User: The site on Arabidopsis thaliana D-aminoacyl-tRNA deacylase (GEK1) is largely loops, mixing histidines, exposed backbone, basic side chains and small nonpolar patches. How can a nanobody cover it while replacing the hydrogen bonds it makes with water?

Target: MVTLIVATTADPASINPAAALLAMPGWTAGPILPPDIKSFSNKQTRVIQHDRSIVKEDDLDLRWEEATGEVVDEVIFLSRHTAVSNRPALTVHPIGVLHLKDGESPPQGGKPGWAALPSTRIGPWFRLLKKMAEAHGLVPEFEITLEATHHGPITNKPTMFLEIGSTEEYWKRQDAAQVMALLMWEGLGLGGSEEVGKWKSETGKRKVLLGIGGGHYAPRHMDIALKDDIWVGHLLSGYSLPMEDPTQTKTTPGENYIGGNWRQSIKAAFEATKASFPGGEILAHLDHKSFKGWQKKAITEFLAEESINVGKPNDFT

Starting nanobody: EVQLVESGGGLVQPGGSLTLSCAASGFTFSDYALAWYRQAPGKKRELVAGISSGGSTVYMDSVKGRFTISRDNAKNSVYLQMNSLRAEDTAVYYCAATEYVDYGSETYYDYWGQGTLVTVSS

Computed backbone of the complex, before any changes:
């Protein structure tokens, strides 16, 4: 079982952290993945470098297995981040395309209504990244943050993105690339230390955060993710929860139906989170300030119908 | 406490003009991109106009040259000036905000207002 790290030469925020990691001890050249993707091996870690869009090269885990016979355990993508504010950031997030319906074409990869299996490392590595960035003088210049679940590519194994943002100047920052490489080096135990963020059968009963609502950078959920021993699944910002205002749409008489993809989004994210954390206690945390009363009522009722437990911040111990 | 409150909707004759306003609170306004969406009865919600934090704008084809989006960071407000209104512009208009833009996807707006109705009718 191997960890697959994916970089693209098309993106300095992708290739530079990969290069920094490959400069550390123990790497050997691996096979060429069709059509011409270079690979490198160190212990149970594989790095591949392609030259296309990082969000549109689908099924790299299955393609690795087909080409090499090695089973992929998880996938880690290295990517640039863009932000409206253009402020520098180092980010960690799960992937999925939850706001689109069948038949719609996602412009940034993935498939409609799909949530990838979230990497179990998202929470632990977010906390480790924050510590490393502080120790290496990147804070406060770089904001260290989670992002809500978004985009592709399509994967079949637990997945996360590690990103450097938010402009070309910062995508090229070598000190940020070195911190991301150090995160992967320590997090995967490549230097001989114990790895970070692997879910084991004896881990069960630990709390797993499912974030519902809020903005793209998950500010209310991030306070919970900073707590020791909290694991992070999917984070559904407002854009992953399309809800049709019942006063603005026609409804069939006698129905309490609130349209939009929000039910399917919550269910897909919950099931993917559950699959990544066997035996874990998944708690849905609602960003109440981001919802109108009718939205909050509908979401709360749906969570109860689906037997999805709700957690307040103090429930994450 | 995130709020987007639209105003300025109403009944107007074809060829007329209307200015929509959206007052925002609960986030750092200058860090956000803003957009106006509209939804006519029986139709899906569509992007009308967007404005980045730096002031760059986009418009749907059918409103180019007739509508102008603008923002005032000091007042935490975004505006839509609508000129030469047509019957097909009749819709509920929504203000939307996001701090994330992924390659031009308008589906990444996190916060939405309640809407303001614009009716273009003789």
């Amino acid at each position: 079982m191997v960890t697959l790290i994916v970089a693209t030469t098309a993106d300095p925020a992708s290739i530079n952290p990969a290069a920094a990691l490959l400069a550390m001890p123990g790497w050997t050249a691996g096979p060429i993945l069709p059509p011409d993707i270079k690979s490198f091996s160190n212990k149970q870690t594989r790095v591949i470098q392609h030259d296309r869009s990082i969000v549109k090269e689908d099924d790299l885990d299955l393609r690795w297995e087909e080409a090499t016979g090695e089973v992929v355990d998880e996938v880690i993508f290295l990517s640039r981040h863009t932000a409206v504010s253009n402020r520098p950031a180092l980010t960690v997030h799960p992937i999925g395309v939850l706001h689109l319906k069948d038949g719609e074409s996602p412009p940034q990869g993935g498939k409609p209504g799909w949530a990838a299996l979230p990497s179990t490392r998202i929470g632990p590595w977010f906390r480790l990244l924050k510590k490393m960035a502080e120790a290496h003088g990147l804070v406060p210049e770089f904001e260290i943050t989670l992002e809500a679940t978004h985009h592709g590519p399509i994967t079949n194994k637990p997945t996360m993105f590690l990103e450097i943002g938010s402009t070309e100047e910062y995508w090229k920052r070598q000190d940020a690339a070195q911190v991301m490489a150090l995160l992967m080096w320590e997090g995967l135990g490549l230097g001989g230390s114990e790895e970070v963020g692997k879910w084991k059968s004896e881990t069960g009963k630990r709390k797993v955060l499912l974030g519902i609502g809020g903005g793209h950078y998950a500010p209310r959920h991030m306070d919970i993710a900073l707590k020791d021993d909290i694991w992070v699944g999917h984070l559904l910002s407002g854009y992953s929860l399309p809800m049709e205002d019942p006063t603005q749409t026609k409804t069939t008489p006698g129905e309490n139906y609130i349209g939009g993809n929000w039910r399917q989004s919550i269910k897909a994210a919950f099931e993917a989170t559950k699959a990544s954390f066997p035996g874990g206690e998944i708690l849905a945390h609602l960003d109440h300030k981001s919802f109108k009363g009718w939205q909050k009522k509908a979401i709360t009722e749906f969570l109860a119908e689906e037997s999805i437990n709700v957690g307040k911040p103090n429930d994450f111990t | 406490e995130v709020q987007l409150v639209e105003s300025g909707g109403g009944l107007v004759q074809p060829g007329g003009s209307l200015t929509l306003s959206c007052a925002a609170s609960g986030f750092t306004f200058s860090d956000y991109a803003l957009a106006w969406y509209r939804q006519a009865p029986g139709k899906k919600r569509e992007l009308v106009a967007g404005i980045s934090s730096g002031g760059s704008t986009v418009y749907m084809d059918s409103v180019k040259g007739r509508f102008t989006i603008s923002r005032d960071n000091a007042k935490n407000s975004v505006y839509l000036q609508m000129n030469s209104l047509r019957a097909e512009d009749t819709a509920v208009y929504y203000c939307a905000a996001t701090e994330y833009v992924d390659y031009g996807s308008e589906t990444y707006y996190d916060y939405w207002g309640q809407g303001t109705l614009v009716t273009v009718s003789s």

Advisor: This one works mainly through its CDR3 loop. The structures and binding changes for each variant are computed predictions, not measurements. Numbering is sequential along each chain, not an antibody scheme, and each candidate is built on the incumbent, the best design so far.

User: Does A33Y/Y100L/Y111Q improve complementarity with the target?

Advisor: No, predicted binding worsens greatly. In the incumbent, Ala33 touches target Val84, Tyr100 lies against target His81, His150 and His216, and Tyr111 covers target Gly214 and Gly215. Losing two rings and enlarging the alanine may spoil that fit, but the candidate cannot be placed reliably, so the cause stays open.

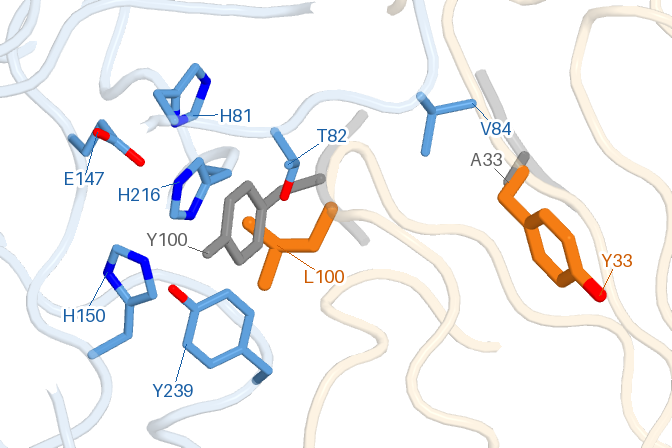
Y100L and A33Y near target Val84, His150 and His216, with old side chains gray, new ones orange and target residues blue. Here and below, any dashes link polar atoms that lie close in one sampled model; the text counts only contacts that most of the models share.

User: Would V101T/G104S/S105G be a stronger or weaker candidate?

Advisor: Much stronger, by prediction, and it becomes the incumbent. Binder Thr101 keeps the backbone hydrogen bond to target Thr82 and touches Ala83 as well as Val84. Binder Ser104, now bearing a hydroxyl, gains a hydrogen bond to target Gln108, while position 105 has no lasting contact either way. No single mutation can take the credit.

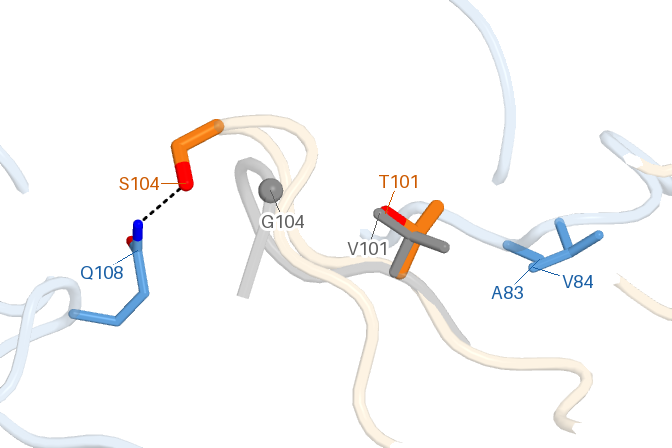
V101T and G104S with target Ala83, Val84 and Gln108.

User: Hypothetically, would E106Y make binding worse or better?

Advisor: Neither, as modelled, so the incumbent stays. The ring reaches target Pro107, where glutamate has no stable partner, but brings no evident benefit.

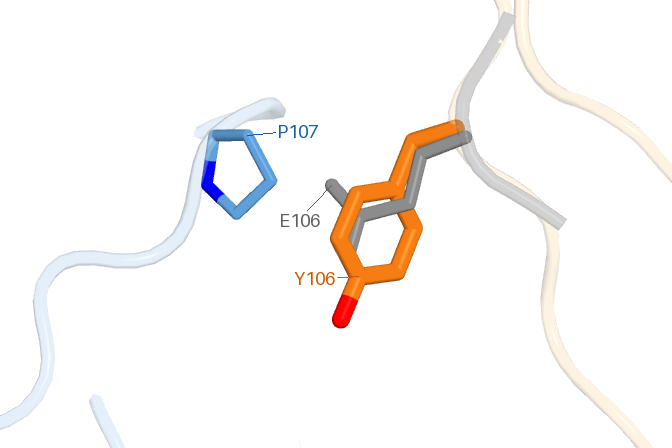
E106Y beside target Pro107.

User: After G50V/E106Y, does the binder attach better?

Advisor: No, it is predicted to attach less well. Binder Tyr106 again meets target Pro107, and position 50 engages nothing on the target. Elsewhere, contacts shift, including lost packing on target Gln248 and Gly215. Since E106Y alone is neutral, G50V probably hurts indirectly in this combination.

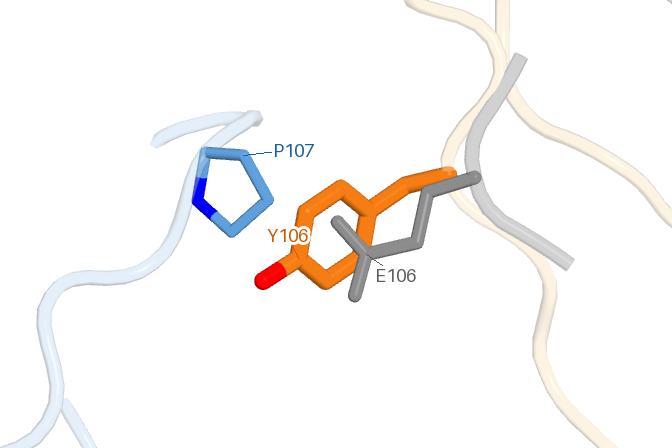
E106Y and target Pro107.

User: Does T98V/Y103E/E106Y improve complementarity?

Advisor: No, computed binding worsens. Binder Glu103 forms a salt bridge with target Arg80 but gives up tyrosine's contact with target Trp171. Binder Tyr106 reaches target His99 and Leu100. Binder position 98 still only grazes target Val84, and Thr101 loses its hold on that valine. The individual effects cannot be separated.

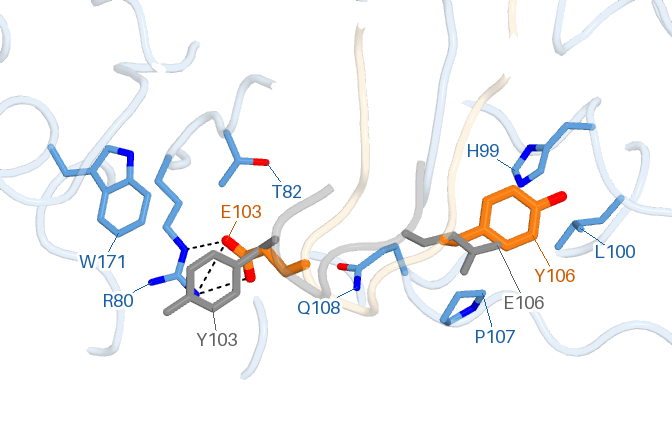
Y103E and E106Y with target Arg80, His99, Leu100 and Trp171.

User: Would E99Y/T101Q/Y108L be stronger or weaker?

Advisor: Far weaker, the prediction suggests. The incumbent's Glu99 and Thr101 hydrogen-bond through their backbones to target Val84 and Thr82, and its Tyr108 rests on target His99 and Tyr239. Bulkier residues might disturb those bonds, and leucine lacks tyrosine's flat face, but no dependable structure emerges to check this.

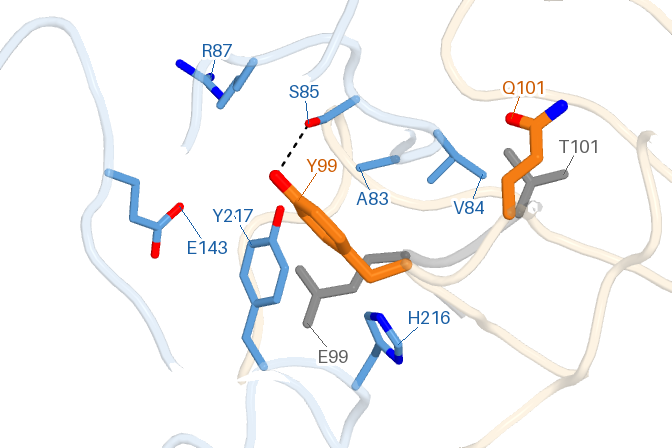
E99Y and T101Q near target Ala83, Val84 and Tyr217.

User: Would G50V/Y103E/E106Y make binding worse or better?

Advisor: Neither, in the prediction. Binder Glu103 pairs with target Arg80, and binder Tyr106 meets target His99 and Pro107, while Val50 stays uninvolved. Losses, including binder Ser104's hydrogen bond to target Gln108, may offset the gains.

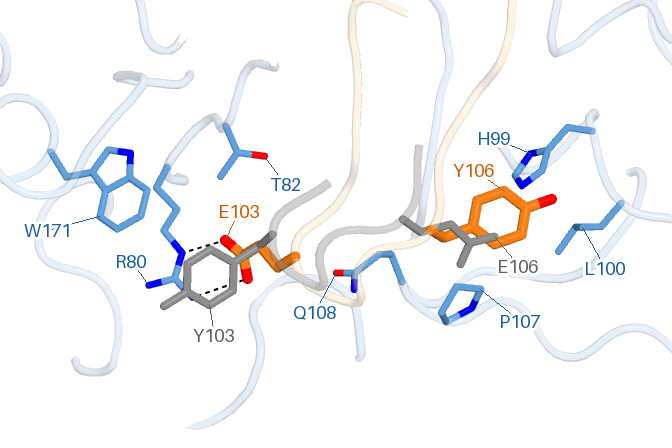
Y103E and E106Y with target Arg80, His99 and Pro107.

User: After T101V/Y103E/E106F, does it attach better?

Advisor: Yes, slightly better as modelled, making it the incumbent. Binder Val101 keeps the contacts of the similarly shaped threonine, so that hydroxyl seems dispensable. Binder Glu103 trades packing on target Thr82 and Trp171 for the Arg80 salt bridge, and binder Phe106 lies on target Pro107. Adding these without losses elsewhere may explain the edge.

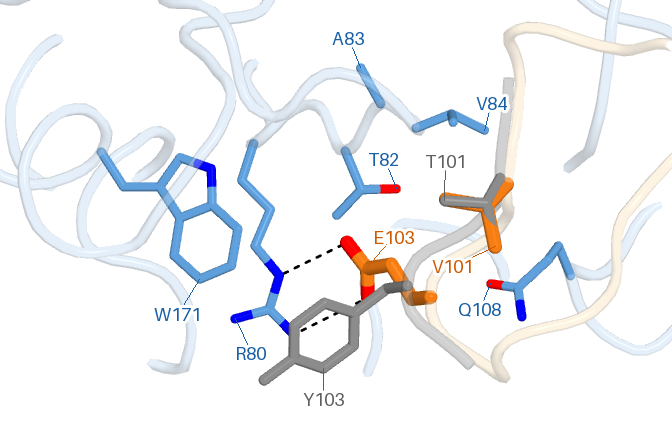
Y103E and T101V with target Arg80, Thr82 and Val84.

User: Does V101I/S104W/F106Y improve complementarity?

Advisor: No, predicted binding is essentially unchanged. Binder Ile101 adds packing on target Thr82, Trp104 leans on target Gln108 in place of serine's hydrogen bond, and Tyr106 loses target Pro107. The extra bulk seems merely to exchange contacts.

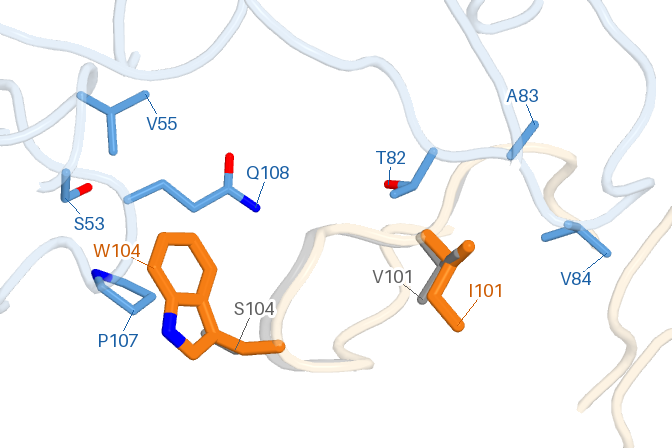
V101I and S104W with target Thr82, Val84 and Gln108.

User: Would S52N/V101I/F106Y be stronger or weaker?

Advisor: Neither; it is computed to be about equivalent. Binder Tyr106 touches target His99 as well as Pro107, but binder Ile101 loses target Thr82 and Ala83, keeping only Val84. Neither residue at binder position 52 holds a contact.

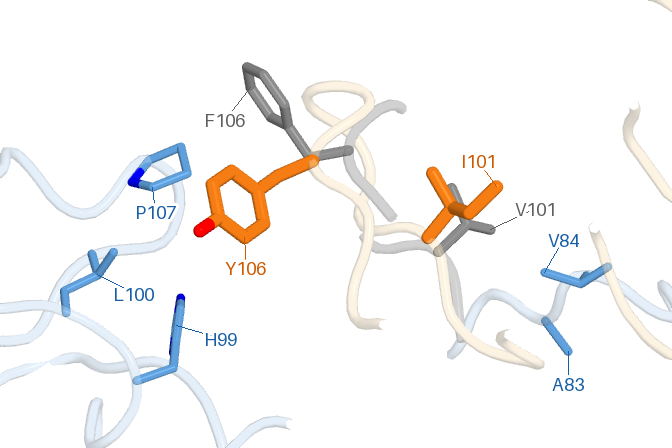
V101I and F106Y with target Val84, His99 and Pro107.

User: Would V101I/F106Y/T107E make binding worse or better?

Advisor: Slightly better, by prediction, and it becomes the incumbent. Binder Ile101 retains target Thr82 and Val84, Tyr106 moves from target Pro107 to His99, and binder Ser104 shifts from target Gln108 to Pro107. The first two mutations also occur in neutral candidates, hinting that T107E helps, though position 107 has no persistent contact to explain it.

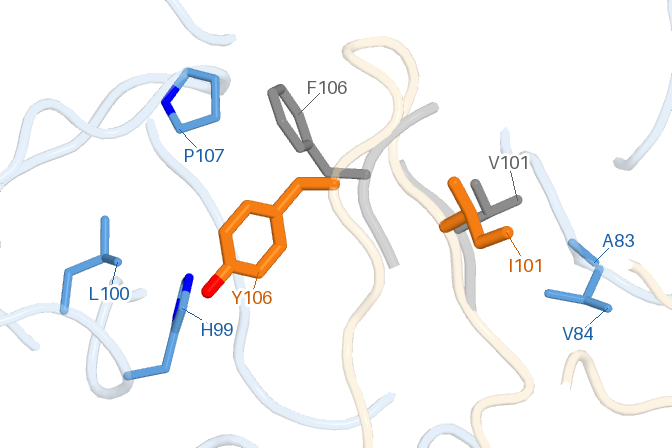
V101I and F106Y near target Ala83, Val84 and His99.

User: After Y100N/Y108W/D110S, does it attach better?

Advisor: No, it is expected to attach far less well. The incumbent's Asp110 hydrogen-bonds to target Ser237 and the backbone of His216, Gly238 and Tyr239, a network serine probably cannot span. Both tyrosines that lie against target histidines here change too. Without a trustworthy structure, blame cannot be divided.

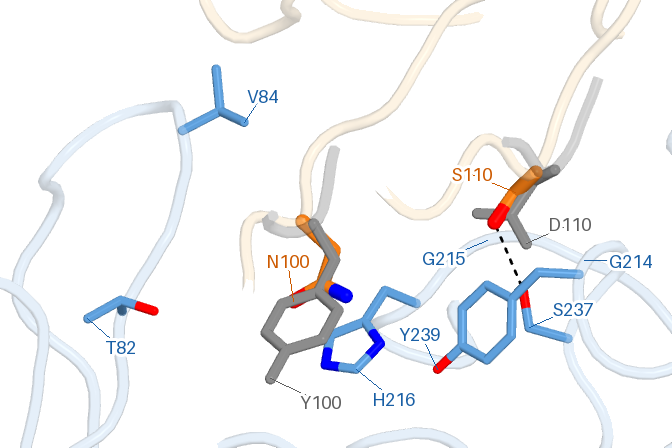
D110S and Y100N near target His216, Ser237 and Tyr239.

User: Does Y100R/E107T improve complementarity?

Advisor: No, predicted binding worsens sharply. Binder Arg100 still touches target His150 and His216 and gains Tyr239, but loses His81 and the hydrogen bond to His150. Binder Glu103 also loses packing on target Arg80 and Thr82. E107T, still without a partner, only reverses part of a slight gain, so arginine replacing the ring is the likelier cause.

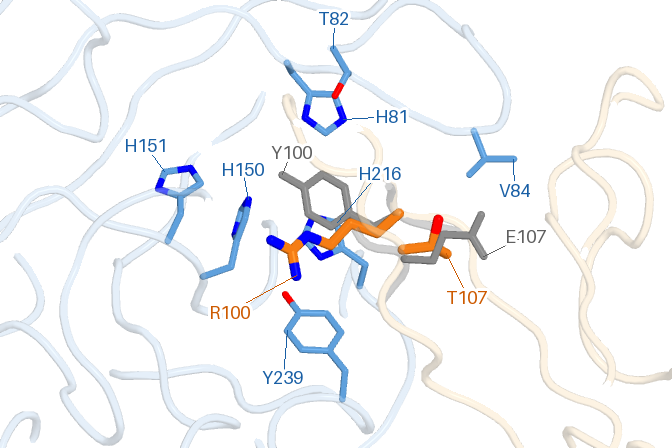
Y100R and E107T with target His81, His150, His216 and Tyr239.

User: Would E103T be stronger or weaker?

Advisor: Slightly weaker, as modelled. The shorter, neutral threonine still touches target Arg80 but loses the salt bridge and the contact with target Thr82, suggesting that these contribute modestly.

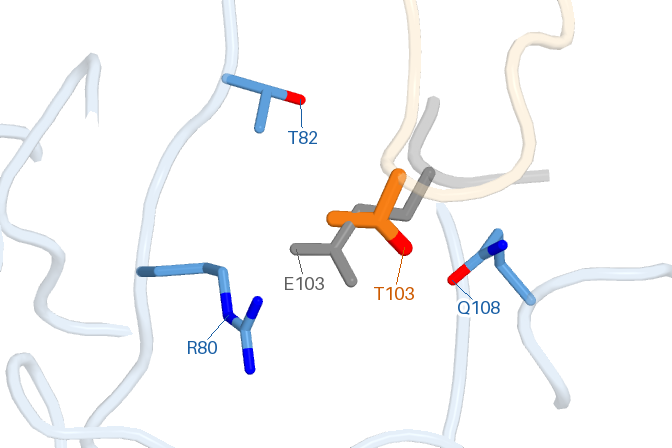
E103T with target Arg80, Thr82 and Gln108.

User: Which design comes out best, and what does this target want?

Advisor: The incumbent, carrying V101I/Y103E/G104S/S105G/E106Y/T107E, is predicted to bind far better than the start, with a confidently modelled interface.

Final nanobody: EVQLVESGGGLVQPGGSLTLSCAASGFTFSDYALAWYRQAPGKKRELVAGISSGGSTVYMDSVKGRFTISRDNAKNSVYLQMNSLRAEDTAVYYCAATEYIDESGYEYYDYWGQGTLVTVSS

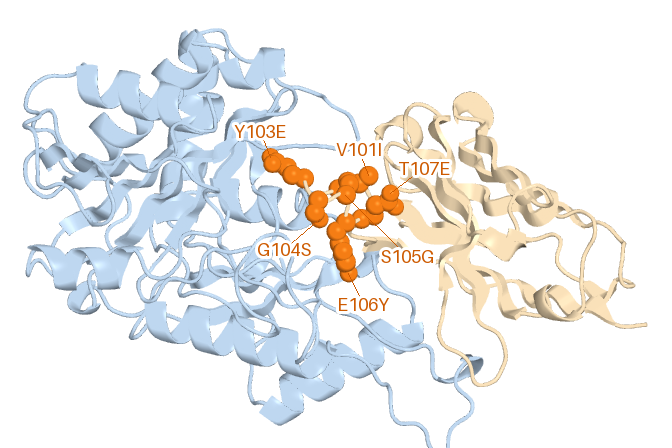
The final complex, with the target pale blue, the binder pale orange and changed side chains as orange spheres.

The predictions favor keeping binder Tyr100 among the target's histidines, Asp110 against its exposed backbone, and Glu99, Tyr108 and Tyr111 alongside, although the evidence comes from combined mutations. They favor a beta-branched residue at binder position 101 beside target Val84 and, modestly, glutamate over threonine at 103 facing target Arg80. Binder Ser104 and Gly105 accompany the largest gain, while a ring at 106 is tolerated without clearly helping alone. They disfavor replacing Tyr100 or changing several of these core contacts at once.